KdsC is a bacterial 3-deoxy-D-manno-octulosonate 8-phosphate phosphatase, an enzyme that helps supply a sugar for lipopolysaccharide. The site considered here combines strand residues, neighbouring loops and parts of several helices, placing nonpolar side chains beside charged groups and exposed backbone.

The target sequence is: MVLLDVDGVMTDGSIYIHQDGEFFKSFNVKDGLAIELLRAHGIKSGVISGKASSALDTRCQQLGFDEIITGCKNKLPALIGICRKYKITTEQIAFLGDDVLDIPIFETVGLSAAPADAHSLALKNVDWISSLKGGEGMVREFVDLLLTKQLHKTLTEIYKPLLNKIRLDDVATLEQ

The starting design, a 63-residue minibinder, is: DDDPNETPEERAERRRREAEEIEEFMDLAISIKLSQPGAQRSAGGARLERLRRRRDAARAARR

Folding the sequences together gives this model.
Amino acid sequence: MVLLDVDGVMTDGSIYIHQDGEFFKSFNVKDGLAIELLRAHGIKSGVISGKASSALDTRCQQLGFDEIITGCKNKLPALIGICRKYKITTEQIAFLGDDVLDIPIFETVGLSAAPADAHSLALKNVDWISSLKGGEGMVREFVDLLLTKQLHKTLTEIYKPLLNKIRLDDVATLEQ
Amino acid sequence: DDDPNETPEERAERRRREAEEIEEFMDLAISIKLSQPGAQRSAGGARLERLRRRRDAARAARR
């Protein structure tokens, strides 16, 4: 299962606050196709976010994550709850995070990754560091690496299920 | 969590497949960690040793 932080991973970490407390987020469409690619290979995905917003909810619904946990300040109990629900261990989790509060998660999961602009303490505590910043498509870069290595396939081969959907005009469920 | 409708043989086979999946993922995580260029990767030797122990435990559980 691949679990994501949102702010500083799927975004550049910027938040846009209105007087009424509503804000929007800027997402990269490259990361959206990464979630569809995971699904095409039978790998579950989810988000664990410390923040809640309607913008985040809308993006999560568009992408069809298997698990959506928002407004979660302490991610470790949420992670354990997911493991119990899916009958998996923390060793079967890949987690992408960017900040000091993610370090307890990095220490527990089987594989951890961070964007290039993550906090220096987070960078010291992950297994893999992206060449890309948060919000610049680092989730897509990680998913490409994960699938090519796990499946022993080329980049072209891991995308074949999605290319076949396009050739057959079977795109009604395809999201970015 | 054991399925109450599961035979002992089915349970043993499920546990072997689970241990195989964990071992394979730990090998993948170790490979990804070791593939980073430059000086020592983040998290140093303690993290790598923990990944190796988890892999070895999963490998033993397949038997």
């Amino acid at each position: 299962m691949v679990l994501l932080d949102v702010d500083g991973v799927m975004t550049d970490g910027s938040i846009y606050i209105h007087q009424d407390g509503e804000f929007f987020k800027s997402f990269n469409v490259k990361d959206g196709l990464a979630i569809e690619l995971l699904r095409a290979h039978g790998i579950k995905s989810g988000v664990i976010s410390g923040k809640a917003s309607s913008a985040l909810d809308t993006r999560c619904q568009q992408l069809g994550f298997d698990e959506i946990i928002t407004g979660c300040k302490n991610k470790l109990p949420a992670l354990i709850g997911i493991c119990r629900k899916y009958k998996i261990t923390t060793e079967q989790i890949a987690f992408l995070g960017d900040d000091v509060l993610d370090i307890p998660i990095f220490e527990t999961v089987g594989l951890s990754a961070a964007p290039a602009d993550a906090h220096s303490l987070a960078l010291k505590n992950v297994d893999w560091i992206s060449s890309l910043k948060g919000g610049e498509g680092m989730v897509r870069e990680f998913v490409d690496l994960l699938l090519t290595k796990q499946l022993h396939k080329t980049l072209t081969e891991i995308y074949k299920p999605l290319l076949n959907k396009i050739r057959l005009d079977d795109v009604a469920t395809l999201e970015q | 969590d054991d399925d109450p409708n599961e035979t002992p043989e089915e349970r043993a086979e499920r546990r072997r497949r689970e241990a195989e999946e964990i071992e394979e993922f730990m090998d993948l995580a170790i490979s990804i960690k070791l593939s980073q260029p430059g000086a020592q990767r983040s998290a140093g030797g303690a993290r790598l040793e923990r990944l190796r122990r988890r892999r070895d435990a999963a490998r033993a559980a397949r038997r």

All structures and binding changes here come from a computational model that assesses predicted interfaces, and none is measured.

The binder's first helix lays Phe25, Ala29 and Ile32 against the target's Leu111. Gln36, in the following loop, reaches the target's Trp128 and Ile129, while the second helix offers Arg47, Arg50 and Arg54 to backbone and acidic groups. Each variant is compared with its parent, the best design so far.

The first variant, K33F, is predicted to bind much more weakly. In the parent, the binder's Lys33 lies against the target's Asp127, whereas the variant has no reliable pose. Losing a positive charge beside a carboxylate may be costly in this setting.

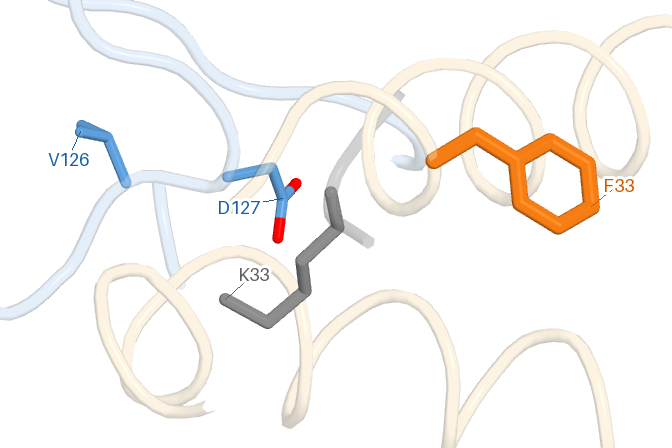
K33F laid onto the parent's pose near the target's Val126 and Asp127, with the old side chain gray, the new one orange and target residues blue. Each close-up shows one of several predicted models, with close polar atoms joined by dashes; a bond that most other predictions lack is treated as absent in the text.

With Q36W, a much weaker binder is expected. The binder's Gln36 rests on the target's Trp128 and hydrogen-bonds to the Ile129 backbone. Tryptophan gives no dependable placement, perhaps because its rigid ring cannot reproduce the amide's bonding geometry.

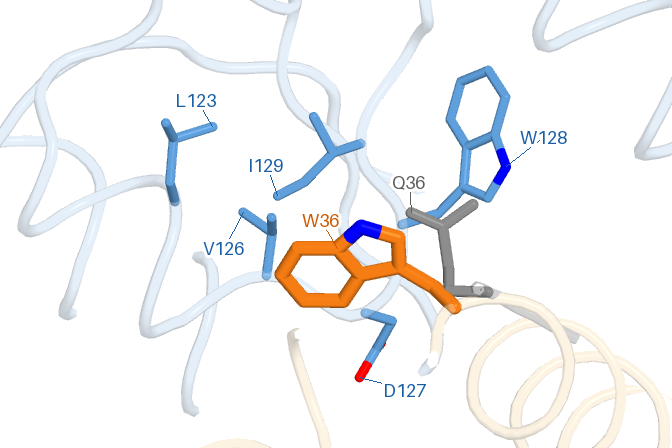
Q36W beside the target's Asp127, Trp128 and Ile129.

M26Q+I32Y+R50I is predicted to bind more weakly. In the parent, Met26 touches the target's Glu91 and Gly110, Ile32 sits among its Leu111, Trp128, Leu145 and Lys149, and Arg50 bonds to its Glu107 backbone. The variant's pose is uncertain, and the effects of altered packing and a lost donor cannot be separated.

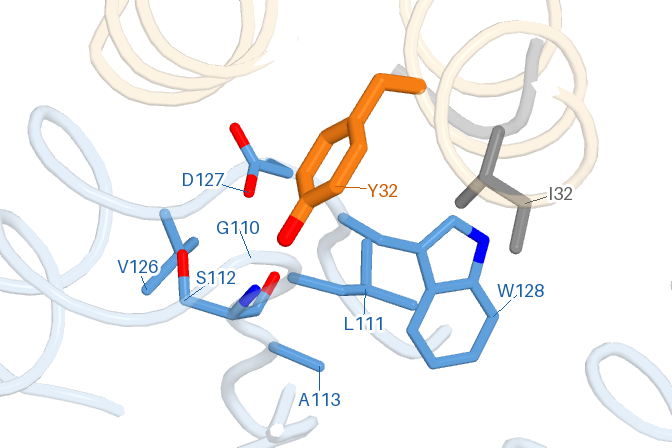
I32Y laid onto the parent's pose near the target's Leu111, Asp127 and Trp128.

E24R is predicted to bind more tightly and becomes the parent. Neither residue at this first-helix position makes a lasting target contact. Elsewhere, the binder's Lys33 gains a hydrogen bond to the backbone of the target's Asp127, and the binder's Leu51 settles against the same residue. The charge reversal may suit the site's acidic groups, but no direct contact explains the gain.

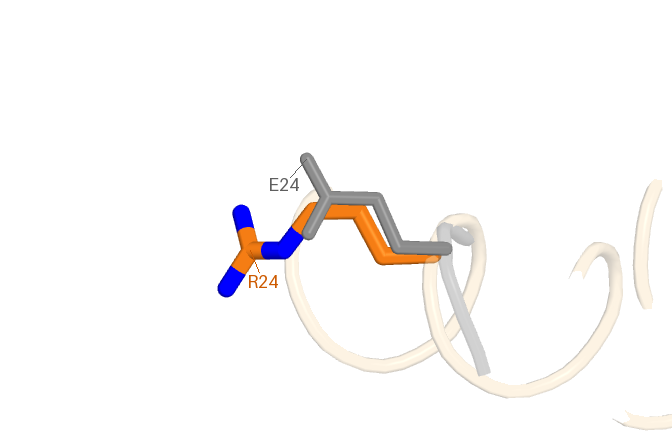
E24R, with no target residue close enough to be drawn.

Q36E is expected to be a much weaker binder. The parent's Gln36 contacts the target's Trp128 and Ile129, bonding to the latter's backbone, but the variant finds no settled position. Glutamate keeps the shape while giving up the amide donor and adding negative charge near the target's Asp127, so shape alone appears insufficient.

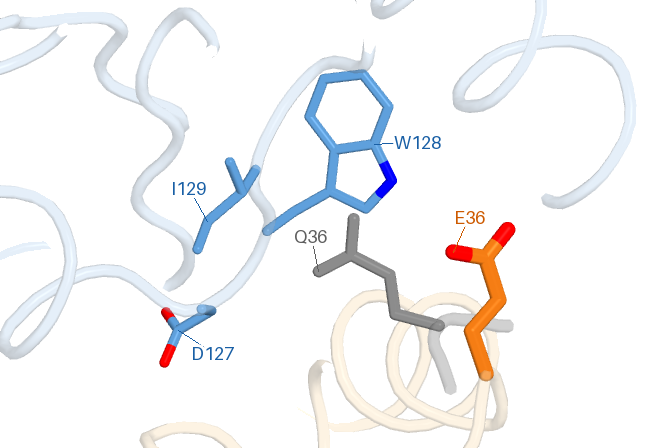
Q36E laid onto the parent's pose beside the target's Asp127, Trp128 and Ile129.

Much weaker binding is predicted for Q36A+R47V. Besides removing the Gln36 amide, it removes the binder's Arg47, which bonds to the target's Ser112, lies along Asn125 and forms a salt bridge with Asp127. Neither short, nonpolar replacement can supply such bonds, and no trustworthy pose emerges.

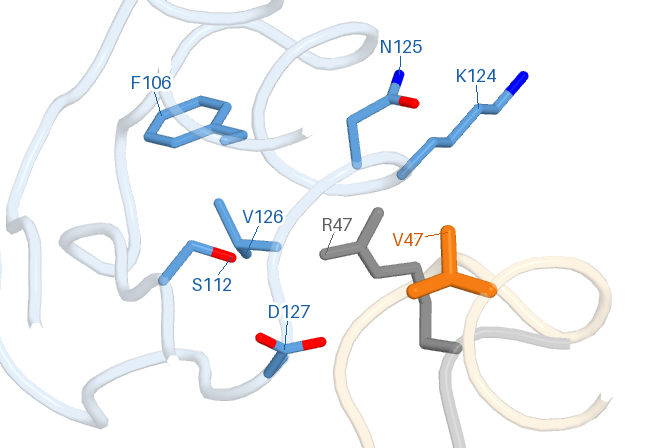
R47V laid onto the parent's pose near the target's Ser112, Asn125 and Asp127.

F25Y+R54L is predicted to bind more weakly. The binder's Phe25 covers the target's Glu91 to Ala94, Gly110 and Leu111. In a shifted pose, Tyr25 bonds to the backbone of Ile93, Ala94 and Leu111 and reaches Leu146 and Gln150. On the second helix, Arg54's bonds to the target backbone at Glu107, Thr108 and Val109 give way to leucine resting on Glu91. The binder's Glu21 and Ile22 also lose contacts. New hydrogen bonds need not compensate for a rearranged interface, though neither replacement can be blamed alone.

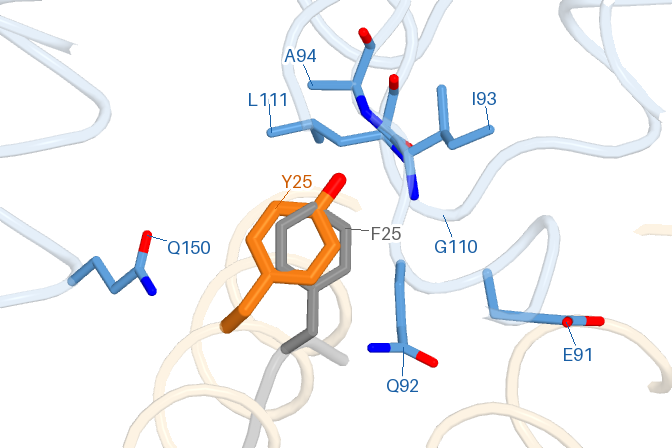
F25Y among the target's Gln92, Ile93, Ala94 and Leu111.

The variant L51F is expected to be a much weaker binder. Leu51 on the second helix touches the target's Asp127, but phenylalanine meets Glu91 and Gly110 instead. The binder moves, and its Glu21 and Ile22 lose contacts around the target's Thr89 to Gln92. The larger ring probably fits poorly in the original arrangement.

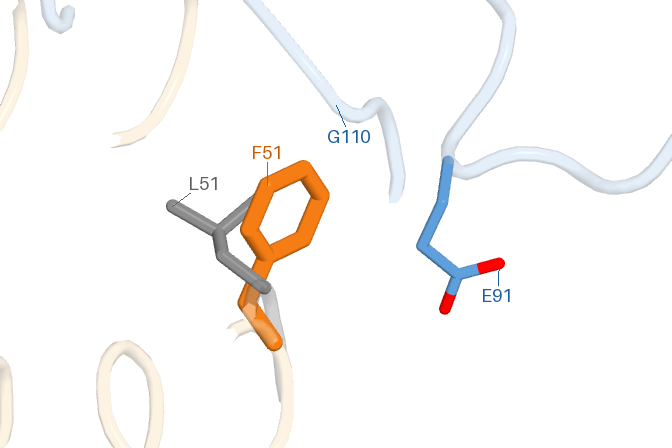
L51F near the target's Glu91 and Gly110, with the parent laid onto the new pose.

For K33F+Q36F+R54E, the prediction is much weaker binding. All three original binder residues hydrogen-bond to target backbone: Lys33 at Asp127, Gln36 at Ile129, and Arg54 at Glu107 to Val109. The replacements lack side-chain donors, and glutamate may be repelled by nearby acidic groups. The variant cannot be placed with confidence.

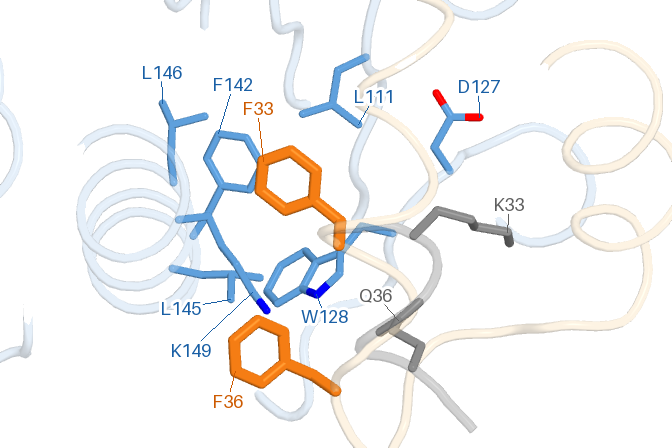
K33F+Q36F laid onto the parent's pose near the target's Leu111, Asp127 and Trp128.

F25M+S35F is predicted to bind much more weakly. It exchanges the binder's broadly packed Phe25 for a flexible chain and enlarges Ser35, which only grazes the target's Trp128, Leu145 and Lys149. Lost packing or new crowding could each account for the unresolved pose.

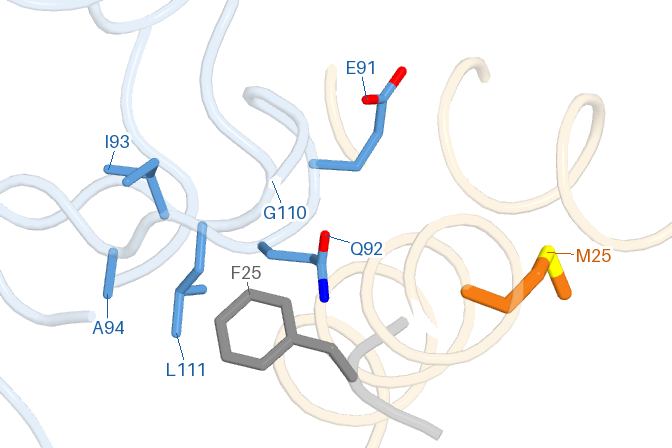
F25M laid onto the parent's pose near the target's Gln92, Ile93 and Leu111.

A stronger binder is expected from E21T+L28V, which is carried forward. On the first helix, Glu21's hydrogen bond to the target's Gln92 becomes a packing contact through threonine. Val28 keeps leucine's contacts with the target's Lys149 and Gln150 but no longer reaches Leu146. The binder's Ser31 gains a bond to Lys149, while its Phe25 and Met26 leave Glu91. Smaller side chains may let the helix seat better, and the charge removed could also contribute.

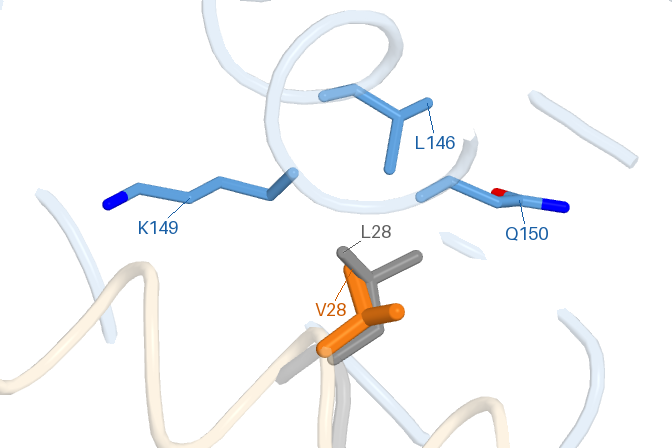
L28V beside the target's Leu146, Lys149 and Gln150.

R47N+R50K is predicted to bind more weakly. The binder's Arg47 engages the target's Ser112, Asn125 and Asp127, whereas asparagine bonds only to the Val109 backbone. Arg50 bonds to the target backbone at Phe106 and Glu107, whereas lysine merely brushes Glu91. Together these changes suggest that arginine's reach and spread of donors matter beyond simple polarity.

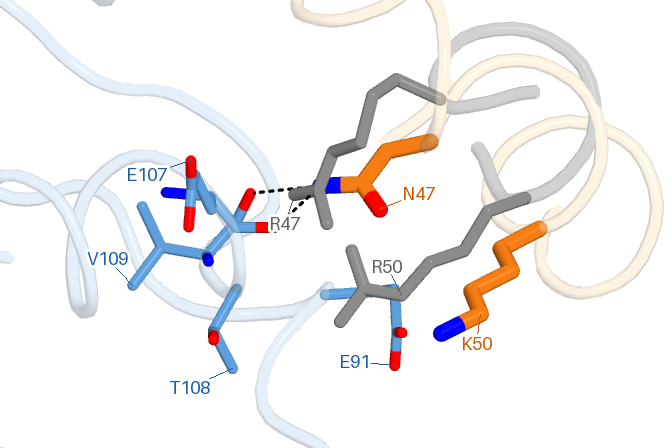
R47N+R50K near the target's Glu91, Glu107 and Val109, with the parent laid onto the new pose.

F25I+R47Y is expected to be a much weaker binder. The binder loses both the flat ring lying on the target's Gln92, Ile93, Gly110 and Leu111 and the charge that pairs with Asp127. No reliable pose remains, and either loss could be responsible.

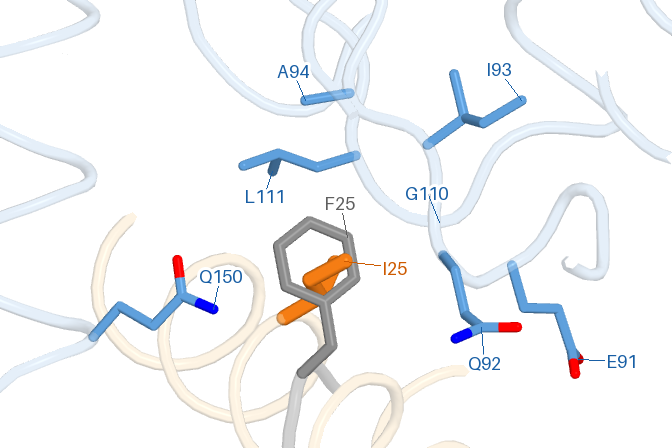
F25I near the target's Gln92, Ile93, Gly110 and Leu111.

With I22N+F25R+R50L, binding is predicted to be much weaker. The parent's Ile22 packs against the target's Thr89, Glu91 and Gln92, next to the Phe25 patch. The variant makes both packing positions polar while removing Arg50's backbone-binding donors, a plausible mismatch on both helices. Its placement is uncertain.

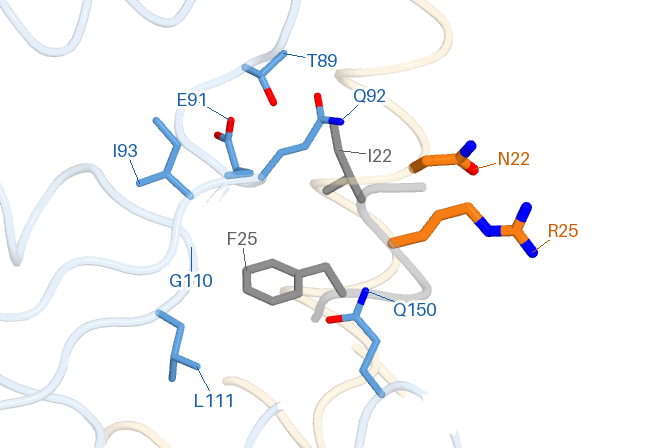
I22N+F25R laid onto the parent's pose near the target's Thr89, Gln92 and Leu111.

T21S+Q36L is predicted to bind much more weakly. Serine trims the binder residue touching the target's Gln92, and leucine cannot make Gln36's bond to the Ile129 backbone. The lack of a settled pose matches the other Gln36 replacements, although serine's share is unknown.

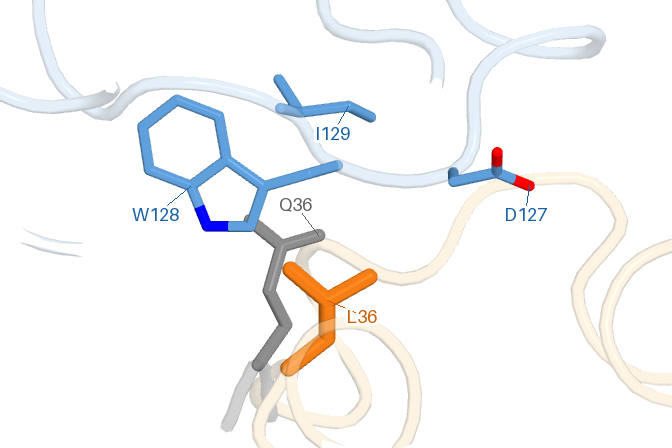
Q36L beside the target's Asp127, Trp128 and Ile129.

K33F, made alone on the current parent, is expected to be a much weaker binder. Here the binder's Lys33 both touches the target's Asp127 and bonds to its backbone. Phenylalanine cannot form that bond, and again no dependable pose results.

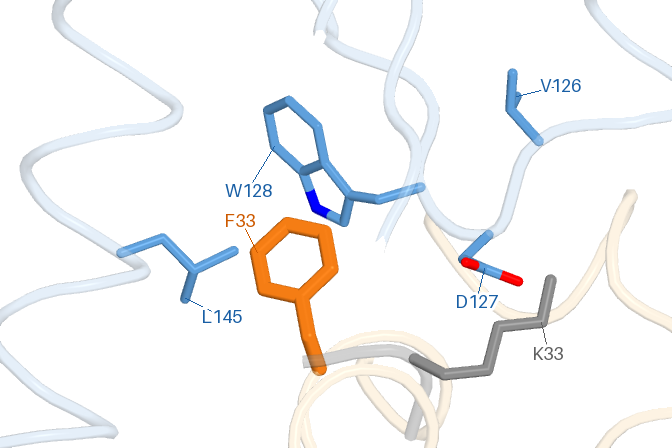
K33F laid onto the parent's pose near the target's Asp127 and Trp128.

E18R+K33F+R54I is predicted to bind more tightly and is kept. The binder's Arg18 reaches the target's Thr89, where glutamate had no steady contact. Phe33 rests on Asp127 without lysine's hydrogen bond, and Ile54 keeps contact with Glu91 but gives up arginine's backbone bonds. Other binder residues bond in their place: Gln36 to the target backbone at Asp127, and Arg50 at Thr108. Phe25 regains the target's Ala94, while Thr21 leaves Gln92. Phe33 is thus tolerated in this combination, possibly because its neighbours compensate, but no single replacement can be credited.

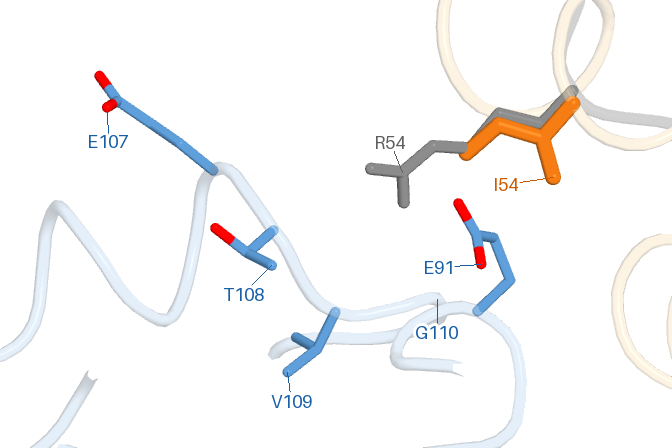
R54I near the target's Glu91, Glu107, Thr108 and Val109.

This variant is the best overall. It carries E18R+E21T+E24R+L28V+K33F+R54I, has a confidently modelled interface and is predicted to bind much more tightly than the starting design.

Its sequence is: DDDPNETPEERAERRRRRAETIERFMDVAISIFLSQPGAQRSAGGARLERLRRIRDAARAARR

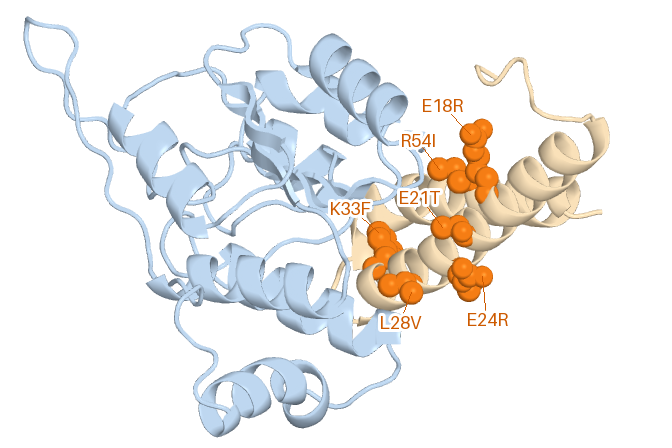
The final complex, with the target pale blue, the binder pale orange and side chains that differ from the start as orange spheres.

The predictions favor a binder that combines nonpolar packing with well-placed hydrogen-bond donors. On the first helix, Phe25 covers the target's Ile93, Ala94 and Leu111, with Ile22 beside Gln92 and Ile32 against Trp128, Leu145 and Leu146. A compact Val28 and a hydrogen-bonding Ser31 suit the area around the target's Lys149. The binder's loop needs the amide of Gln36 for the target backbone at Asp127 and Ile129. On the second helix, Arg47 pairs with the target's Asp127 and Arg50 serves the backbone from Glu107 to Val109. The evidence for Gln36 includes single replacements, while that for Phe25 and these arginines comes from combinations.

The predictions also favor arginine over glutamate at binder position 24, and phenylalanine at 33 only alongside Arg18 and Ile54. They argue against an acidic or hydrophobic residue at 36, an aromatic ring at 51, and combinations that disturb Phe25 or remove Arg47 or Arg50.